# Mutating a minibinder against the VWFD domain of honeybee vitellogenin

The binder covers a surface made mostly of β-strands, where methionines and aromatic side chains lie among charged loops. This surface belongs to the VWFD domain of vitellogenin, the yolk precursor protein, from Apis mellifera. All structures and outcomes described here are computed predictions, not experimental measurements.

Target sequence: TSCMLDKTRAQTFDGKDYPLRLGPCWHAVMTTYPRINPDNHNEKLHIPKDKSVSVLSRENEAGQKEVKVLLGSDKIKFVPGTTSQPEVFVNGEKIVVSRNKAYQKVEENEIIFEIYKMGDRFIGLTSDKFDVSLALDGERVMLKASEDYRYSVRGLCGNFDHDSTNDFVGPKNCLFRKPEHFVASYALISNQCE

Starting binder sequence: KSRLEMVIKQLEFMLFGAEWDYDRGIDPSKTVDKLLDMVDNEKDEYPDIIDYDKFVELNNKGDLKKIIKLTKKTIKELKKLQ

The 82-residue binder meets the target with two helices. Helix 1 lays Phe13, Phe16 and Trp20 across a patch that includes target Met4, Met118 and Met142, while helix 2 reaches the loops around target Asp120 and Arg140. Each mutant is made from the running best, initially the starting binder, and compared with it. Mutations are always in the binder.

1. Lys9 to Leu with Asp37 to Ser appears beneficial to predicted binding. On helix 1, Lys9 forms a hydrogen bond to target Thr126 and a salt bridge to Asp128, whereas leucine rests against target Thr126, Ser133 and Lys144. On helix 2, serine replaces a negative charge near target Asp120 with hydrogen bonds to that residue. Better packing, relief of repulsion or both could be responsible. This mutant becomes the running best.

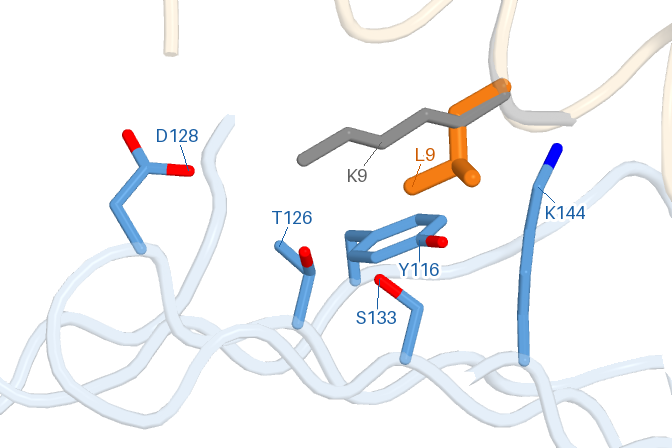
Binder Lys9 to Leu near target Thr126, Asp128, Ser133 and Lys144, with the old side chain gray, the new one orange and target residues blue. Only one of the repeated predictions is pictured each time, with dashes for its possible hydrogen bonds; a bond that most other predictions lack is treated as absent in the text.

2. The predicted outcome of Trp20 to Phe is no real change in binding. The smaller ring on helix 1 still touches target Met4, Asp6, Arg9 and Gln11, but gives up Ala10 and the hydrogen bond to Asp6. Aromatic packing therefore seems to matter more here than that bond. The running best keeps Trp20.

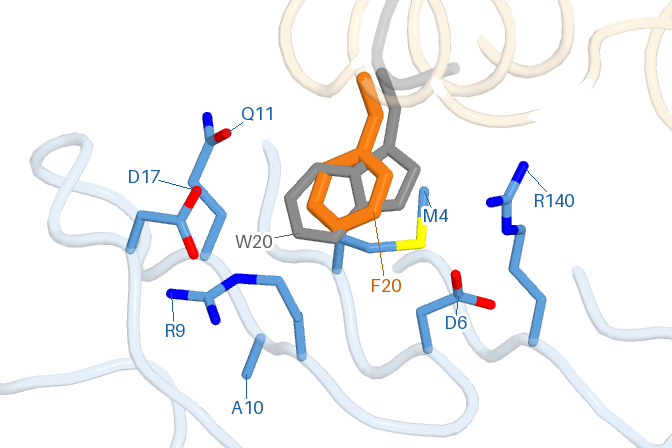
Binder Trp20 to Phe among target Met4, Asp6, Arg9 and Gln11.

3. Arg24 to His with Asn41 to Phe leaves an equally good binder in the prediction. Arg24 pairs with target Asp17 but also lies near the positive target Arg9. Histidine hydrogen-bonds to Asp17 without that repulsion, plausibly an even trade. On helix 2, Asn41 only grazes the target, and phenylalanine finds no lasting contact. Neither mutation is kept.

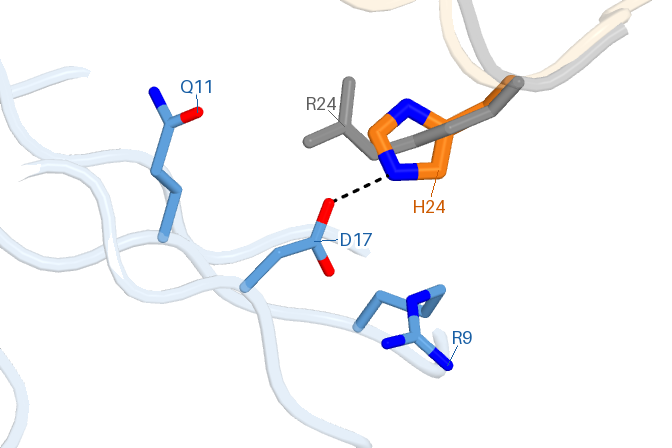
Binder Arg24 to His beside target Arg9, Gln11 and Asp17.

4. Changing Gln10 to Val and Ser37 to Arg hurts predicted binding. Gln10, on helix 1, lies against target Tyr116 and Met118; the shorter, branched valine touches Met118 and Phe122 instead. Arginine exchanges serine's hydrogen bonds to target Asp120 for a salt bridge, and the whole binder shifts on the surface. Either mutation could disturb the fit, and both are dropped.

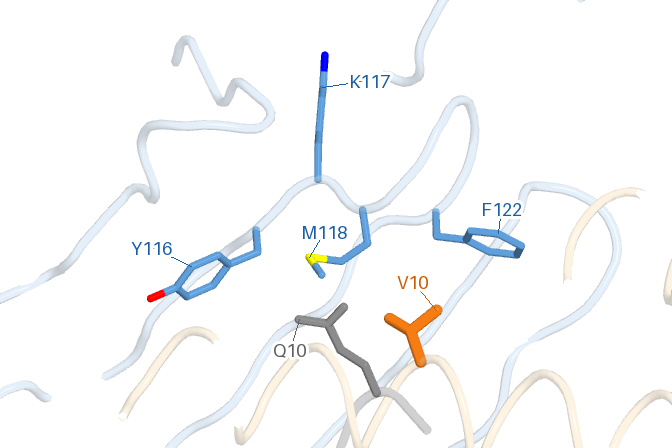
Binder Gln10 to Val near target Tyr116, Met118 and Phe122.

5. Asn41 to Asp appears inconsequential for modelled binding. A residue that scarcely reaches the target now forms a salt bridge with target Arg99, while binder Lys30 loses its bridge to target Glu139. The two may cancel, and ion pairs at an interface's edge often add little because water competes for them. Asn41 stays.

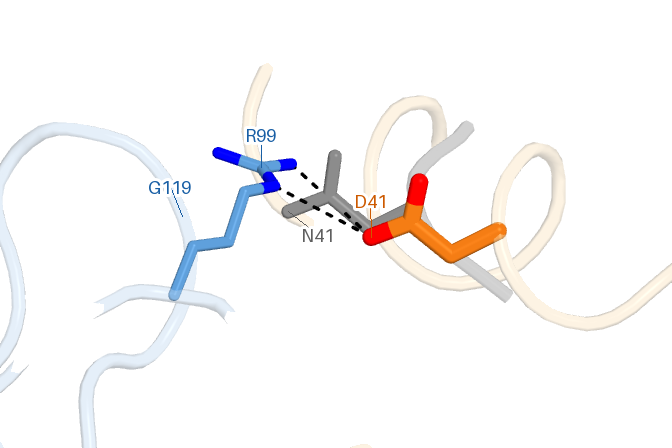
Binder Asn41 to Asp beside target Arg99 and Gly119.

6. The computed outcome of Gln10 to Trp with Phe16 to Val is a loss of binding. Tryptophan retains glutamine's partners, target Tyr116 and Met118. Phe16 spans target Ser2, Cys3, Met4 and Met142, but valine reaches only Ser2 and Met142, and the salt bridge from binder Glu12 to target Lys144 disappears. Losing the ring is a likely cause, although the bulk at position 10 cannot be ruled out. The running best is unchanged.

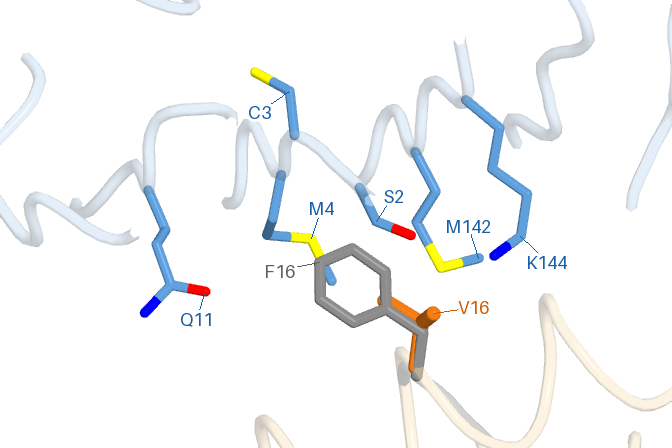
Binder Phe16 to Val against target Ser2, Cys3, Met4 and Met142.

7. Phe16 to Thr with Gly17 to Tyr leaves a binder predicted to be far weaker. Threonine touches target Met142 and hydrogen-bonds to Lys144, but abandons the strand from Ser2 to Met4. Where glycine hardly meets the target, tyrosine contacts target Met4, Phe122, Arg140 and Met142 and bonds to the Ala135 backbone. New contacts need not mean a better fit: the tyrosine may crowd a close approach of helix 1, or simply fail to make up for Phe16. Both mutations are discarded.

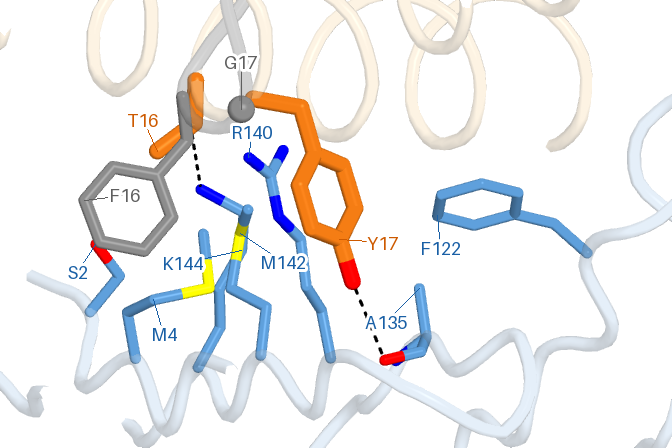
Binder Gly17 to Tyr and Phe16 to Thr among target Met4, Phe122, Ala135, Met142 and Lys144.

8. The Met38 to Tyr change hurts computed binding. Methionine, on helix 2, just brushes target Gly119, whereas tyrosine presses on Met118 and Gly119. Elsewhere, binder Leu9 loses target Thr126, and binder Lys30 comes near the like-charged target Lys7. The local contacts do not explain the loss, though these distant changes might. Met38 is retained.

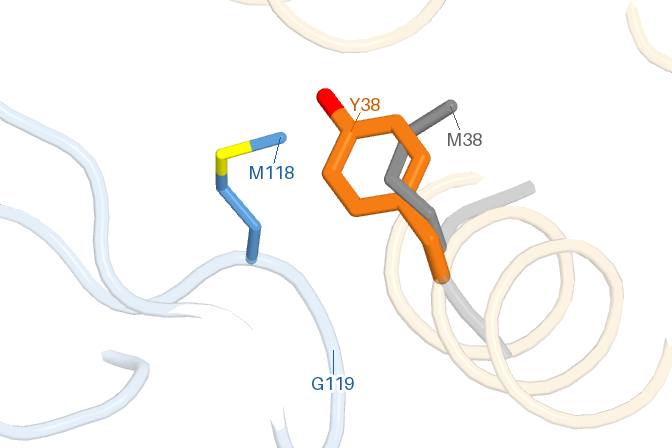
Binder Met38 to Tyr beside target Met118 and Gly119.

9. Leu9 to Gln with Ser37 to His appears slightly detrimental to predicted binding. Glutamine replaces leucine's packing with hydrogen bonds to target Tyr116 and Thr126. Histidine keeps a hydrogen bond to target Asp120 and leans on that loop. Polar groups must shed water to bond at an interface, which may favor leucine at position 9, but the two effects are not separated. Neither mutation is carried forward.

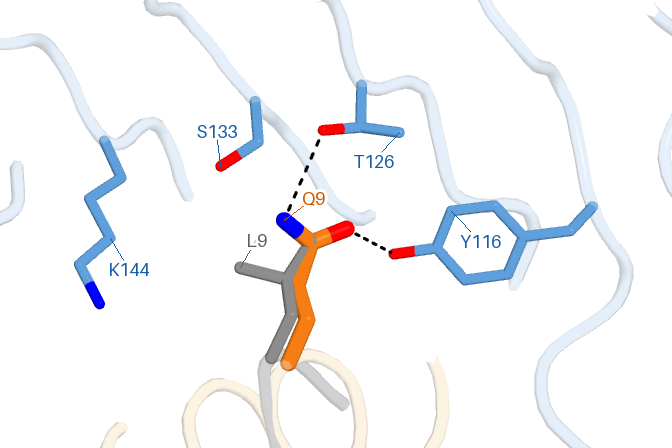
Binder Leu9 to Gln near target Tyr116, Thr126, Ser133 and Lys144.

10. The expected outcome of Thr31 to Trp is a slight loss of binding. Threonine, on helix 2, hydrogen-bonds to target Arg140, while tryptophan only skims target Phe122. Binder Met14 also loses its contact with that phenylalanine. The large ring seems to sacrifice a polar contact without finding a pocket, and Thr31 stays.

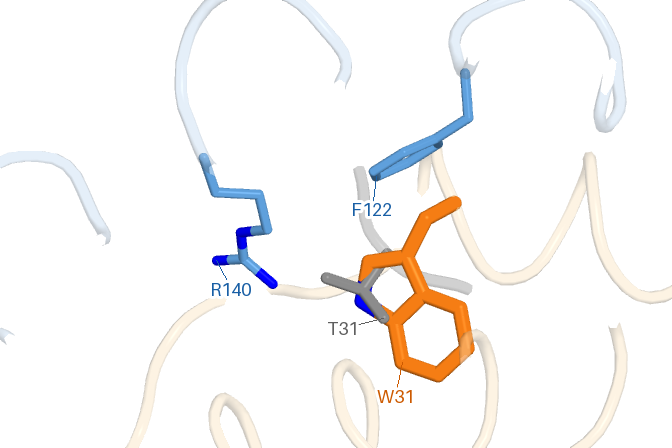
Binder Thr31 to Trp near target Phe122 and Arg140.

11. Phe16 to Trp with Lys34 to Ala leaves a stronger binder in the prediction. Tryptophan keeps phenylalanine's partners and extends to target Leu143 and Lys144. On helix 2, alanine still touches target Phe122 but gives up lysine's salt bridge to target Asp137 and its contact with the positive Arg121. This mutant alone cannot tell us whether the larger ring or the trimmed lysine is responsible. Both mutations enter the running best.

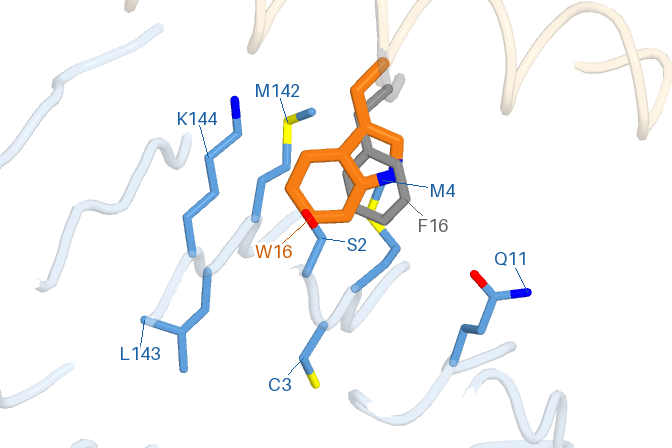
Binder Phe16 to Trp against target Met4, Met142, Leu143 and Lys144.

12. The Ala34 to Thr change is neutral for predicted binding. Threonine keeps the contact with target Phe122 and adds Met118, while binder Phe13 loses its own contact with that methionine. Packing seems to be redistributed rather than improved. The running best keeps Ala34.

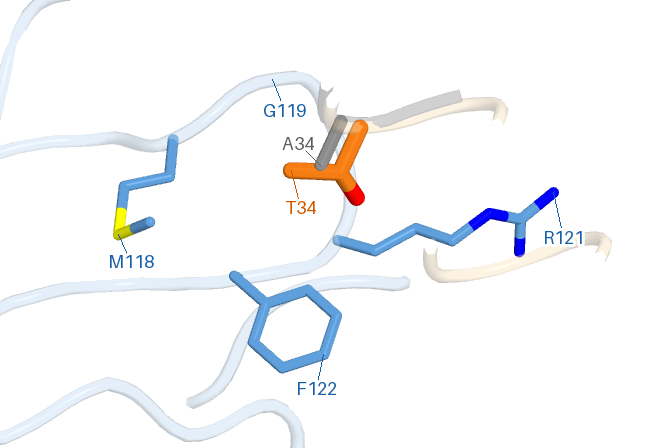
Binder Ala34 to Thr near target Met118, Arg121 and Phe122.

13. Trp16 to Phe with Asn41 to Phe appears inconsequential for computed binding. The smaller ring at position 16 lets go of target Leu143 and Lys144 but holds Ser2, Cys3, Met4 and Met142. Position 41, previously without a stable partner, now lies on target Arg99, Lys117 and Gly119. The effects may each be small or may offset one another. The pair is not adopted.

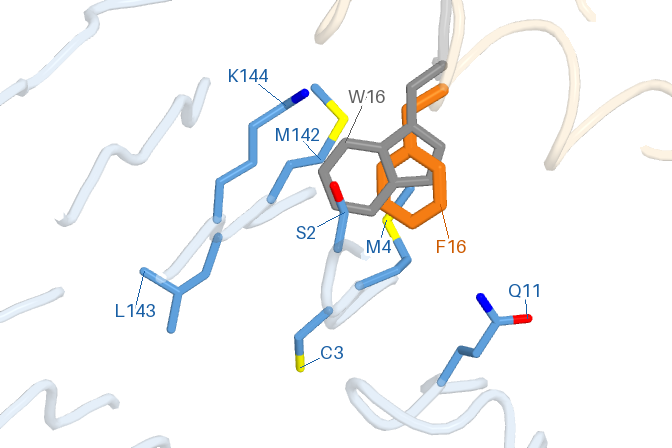
Binder Trp16 to Phe against target Ser2, Met4, Met142 and Lys144.

14. The predicted outcome of Gln10 to Val with Ser37 to Asn is a large loss of binding. Valine again trades target Tyr116 for Phe122, and the binder again shifts. Ser37 only grazes target Gly119 in the running best, whereas asparagine contacts Arg121. Valine is common to both displaced mutants, which casts suspicion on it, although position 37 also changes each time. Both mutations are rejected.

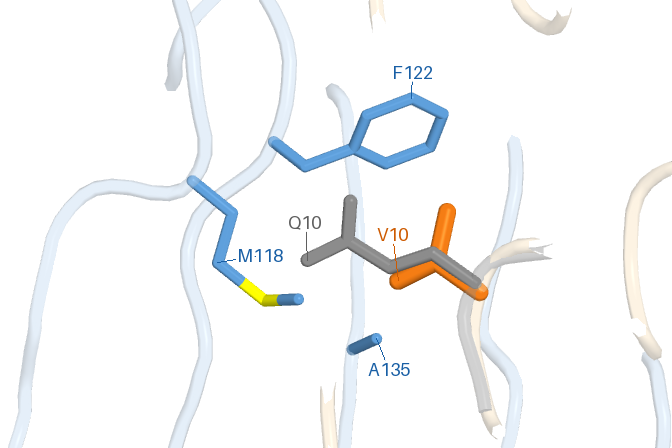
Binder Gln10 to Val near target Met118, Phe122 and Ala135, with the old binder laid onto the new pose.

15. Leu9 to Asp with Ala34 to Ile leaves a binder expected to be much weaker. Leucine sits on target Thr126 and Ser133, but aspartate holds no consistent contact, and binder Glu12 loses its salt bridge to target Lys144. Isoleucine touches target Phe122 just as alanine does. A short, charged group in place of nonpolar packing is the likelier cause, though isoleucine's bulk may contribute. The running best stands.

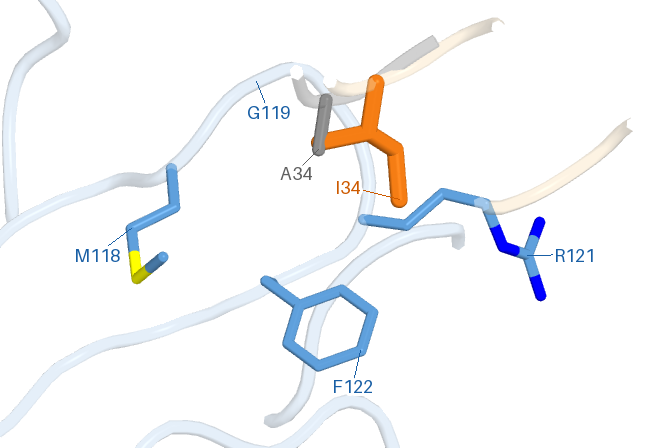
Binder Ala34 to Ile near target Met118, Arg121 and Phe122.

16. The Trp20 to Tyr change is neutral for modelled binding. Tyrosine stays on target Met4 and Asp6, exchanges Gln11 for Arg9 and Arg140, and lacks the hydrogen bond to Asp6. Together with mutant 2, this suggests that the site accepts different aromatic rings about equally. Trp20 remains.

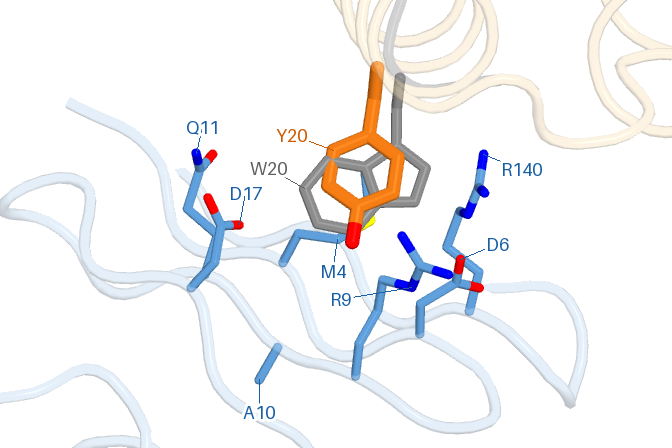
Binder Trp20 to Tyr among target Met4, Asp6, Arg9, Gln11 and Arg140.

17. Met38 to Trp appears inconsequential for predicted binding. In the running best, methionine already touches target Met118, and tryptophan does the same. Size alone is thus unlikely to explain the earlier loss with tyrosine, although that mutant had different residues at positions 16 and 34. Met38 is kept.

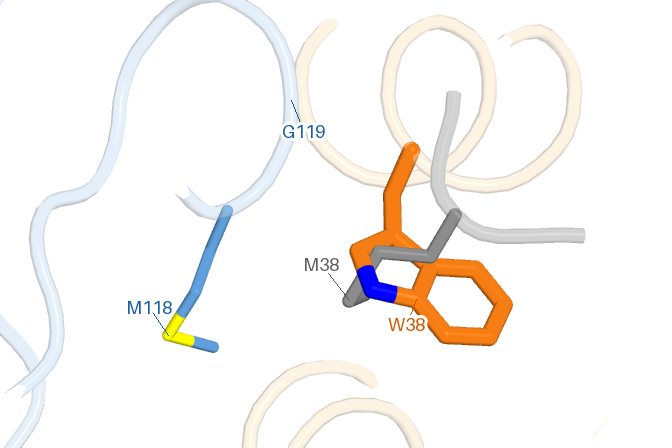
Binder Met38 to Trp beside target Met118 and Gly119.

18. The computed outcome of Trp16 to Phe, this time alone, is a slight gain in binding. Phenylalanine gives up target Leu143 and Lys144, while binder Trp20 regains target Arg9 and Ala10, so the smaller ring may let its neighbor settle better. This mutant becomes the running best. It differs from mutant 1 only by Lys34 to Ala, which points to that mutation as the source of the gain in mutant 11, perhaps because it removes a long, positive side chain from beside target Arg121.

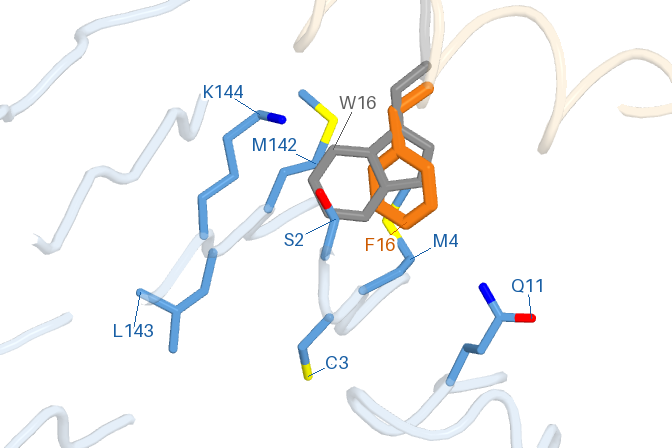
Binder Trp16 to Phe among target Ser2, Cys3, Met4, Met142, Leu143 and Lys144.

Mutant 18 is the best design overall. It carries Lys9 to Leu, Lys34 to Ala and Asp37 to Ser, is predicted to bind far better than the start, and has a confidently modelled interface.

Final binder sequence: KSRLEMVILQLEFMLFGAEWDYDRGIDPSKTVDALLSMVDNEKDEYPDIIDYDKFVELNNKGDLKKIIKLTKKTIKELKKLQ

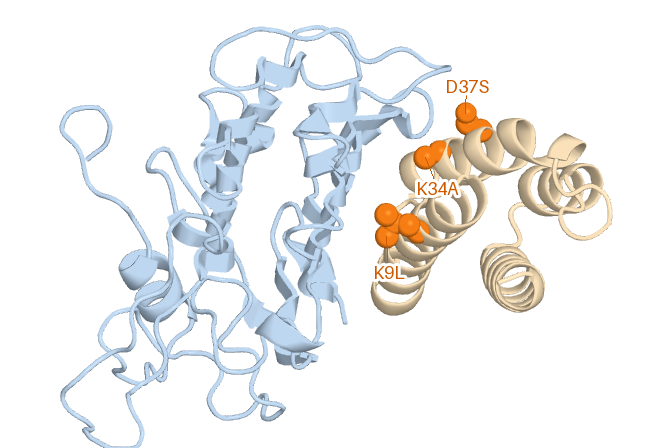
The whole final complex, with the target pale blue, the binder pale orange and side chains that differ from the start as orange spheres.

Against this target, the predictions favor a row of nonpolar side chains on helix 1. Phe13, never varied here, sits among target Met118, Ala135 and Met142. Position 16 does best with an aromatic ring spanning target Met4 and Met142, with phenylalanine slightly ahead of tryptophan, while position 20 accepts tryptophan, phenylalanine or tyrosine. The best designs also have leucine at 9 against target Thr126 and Ser133, glutamine at 10 against target Tyr116 and Met118, and glycine at 17, although the evidence for these comes from paired mutations.

On helix 2, the predictions favor small, uncharged residues facing the target's loops: threonine at 31 to bond with target Arg140, alanine or threonine at 34 over target Phe122, and serine rather than an acid at 37, near target Asp120. Aromatic rings at 31, 38 or 41 bring no predicted gain, nor does a salt bridge from 41. The features to avoid are those found in the mutants with the weakest predicted binding: aspartate at 9, valine at 10, and a small side chain at 16, especially beside a bulky one at 17.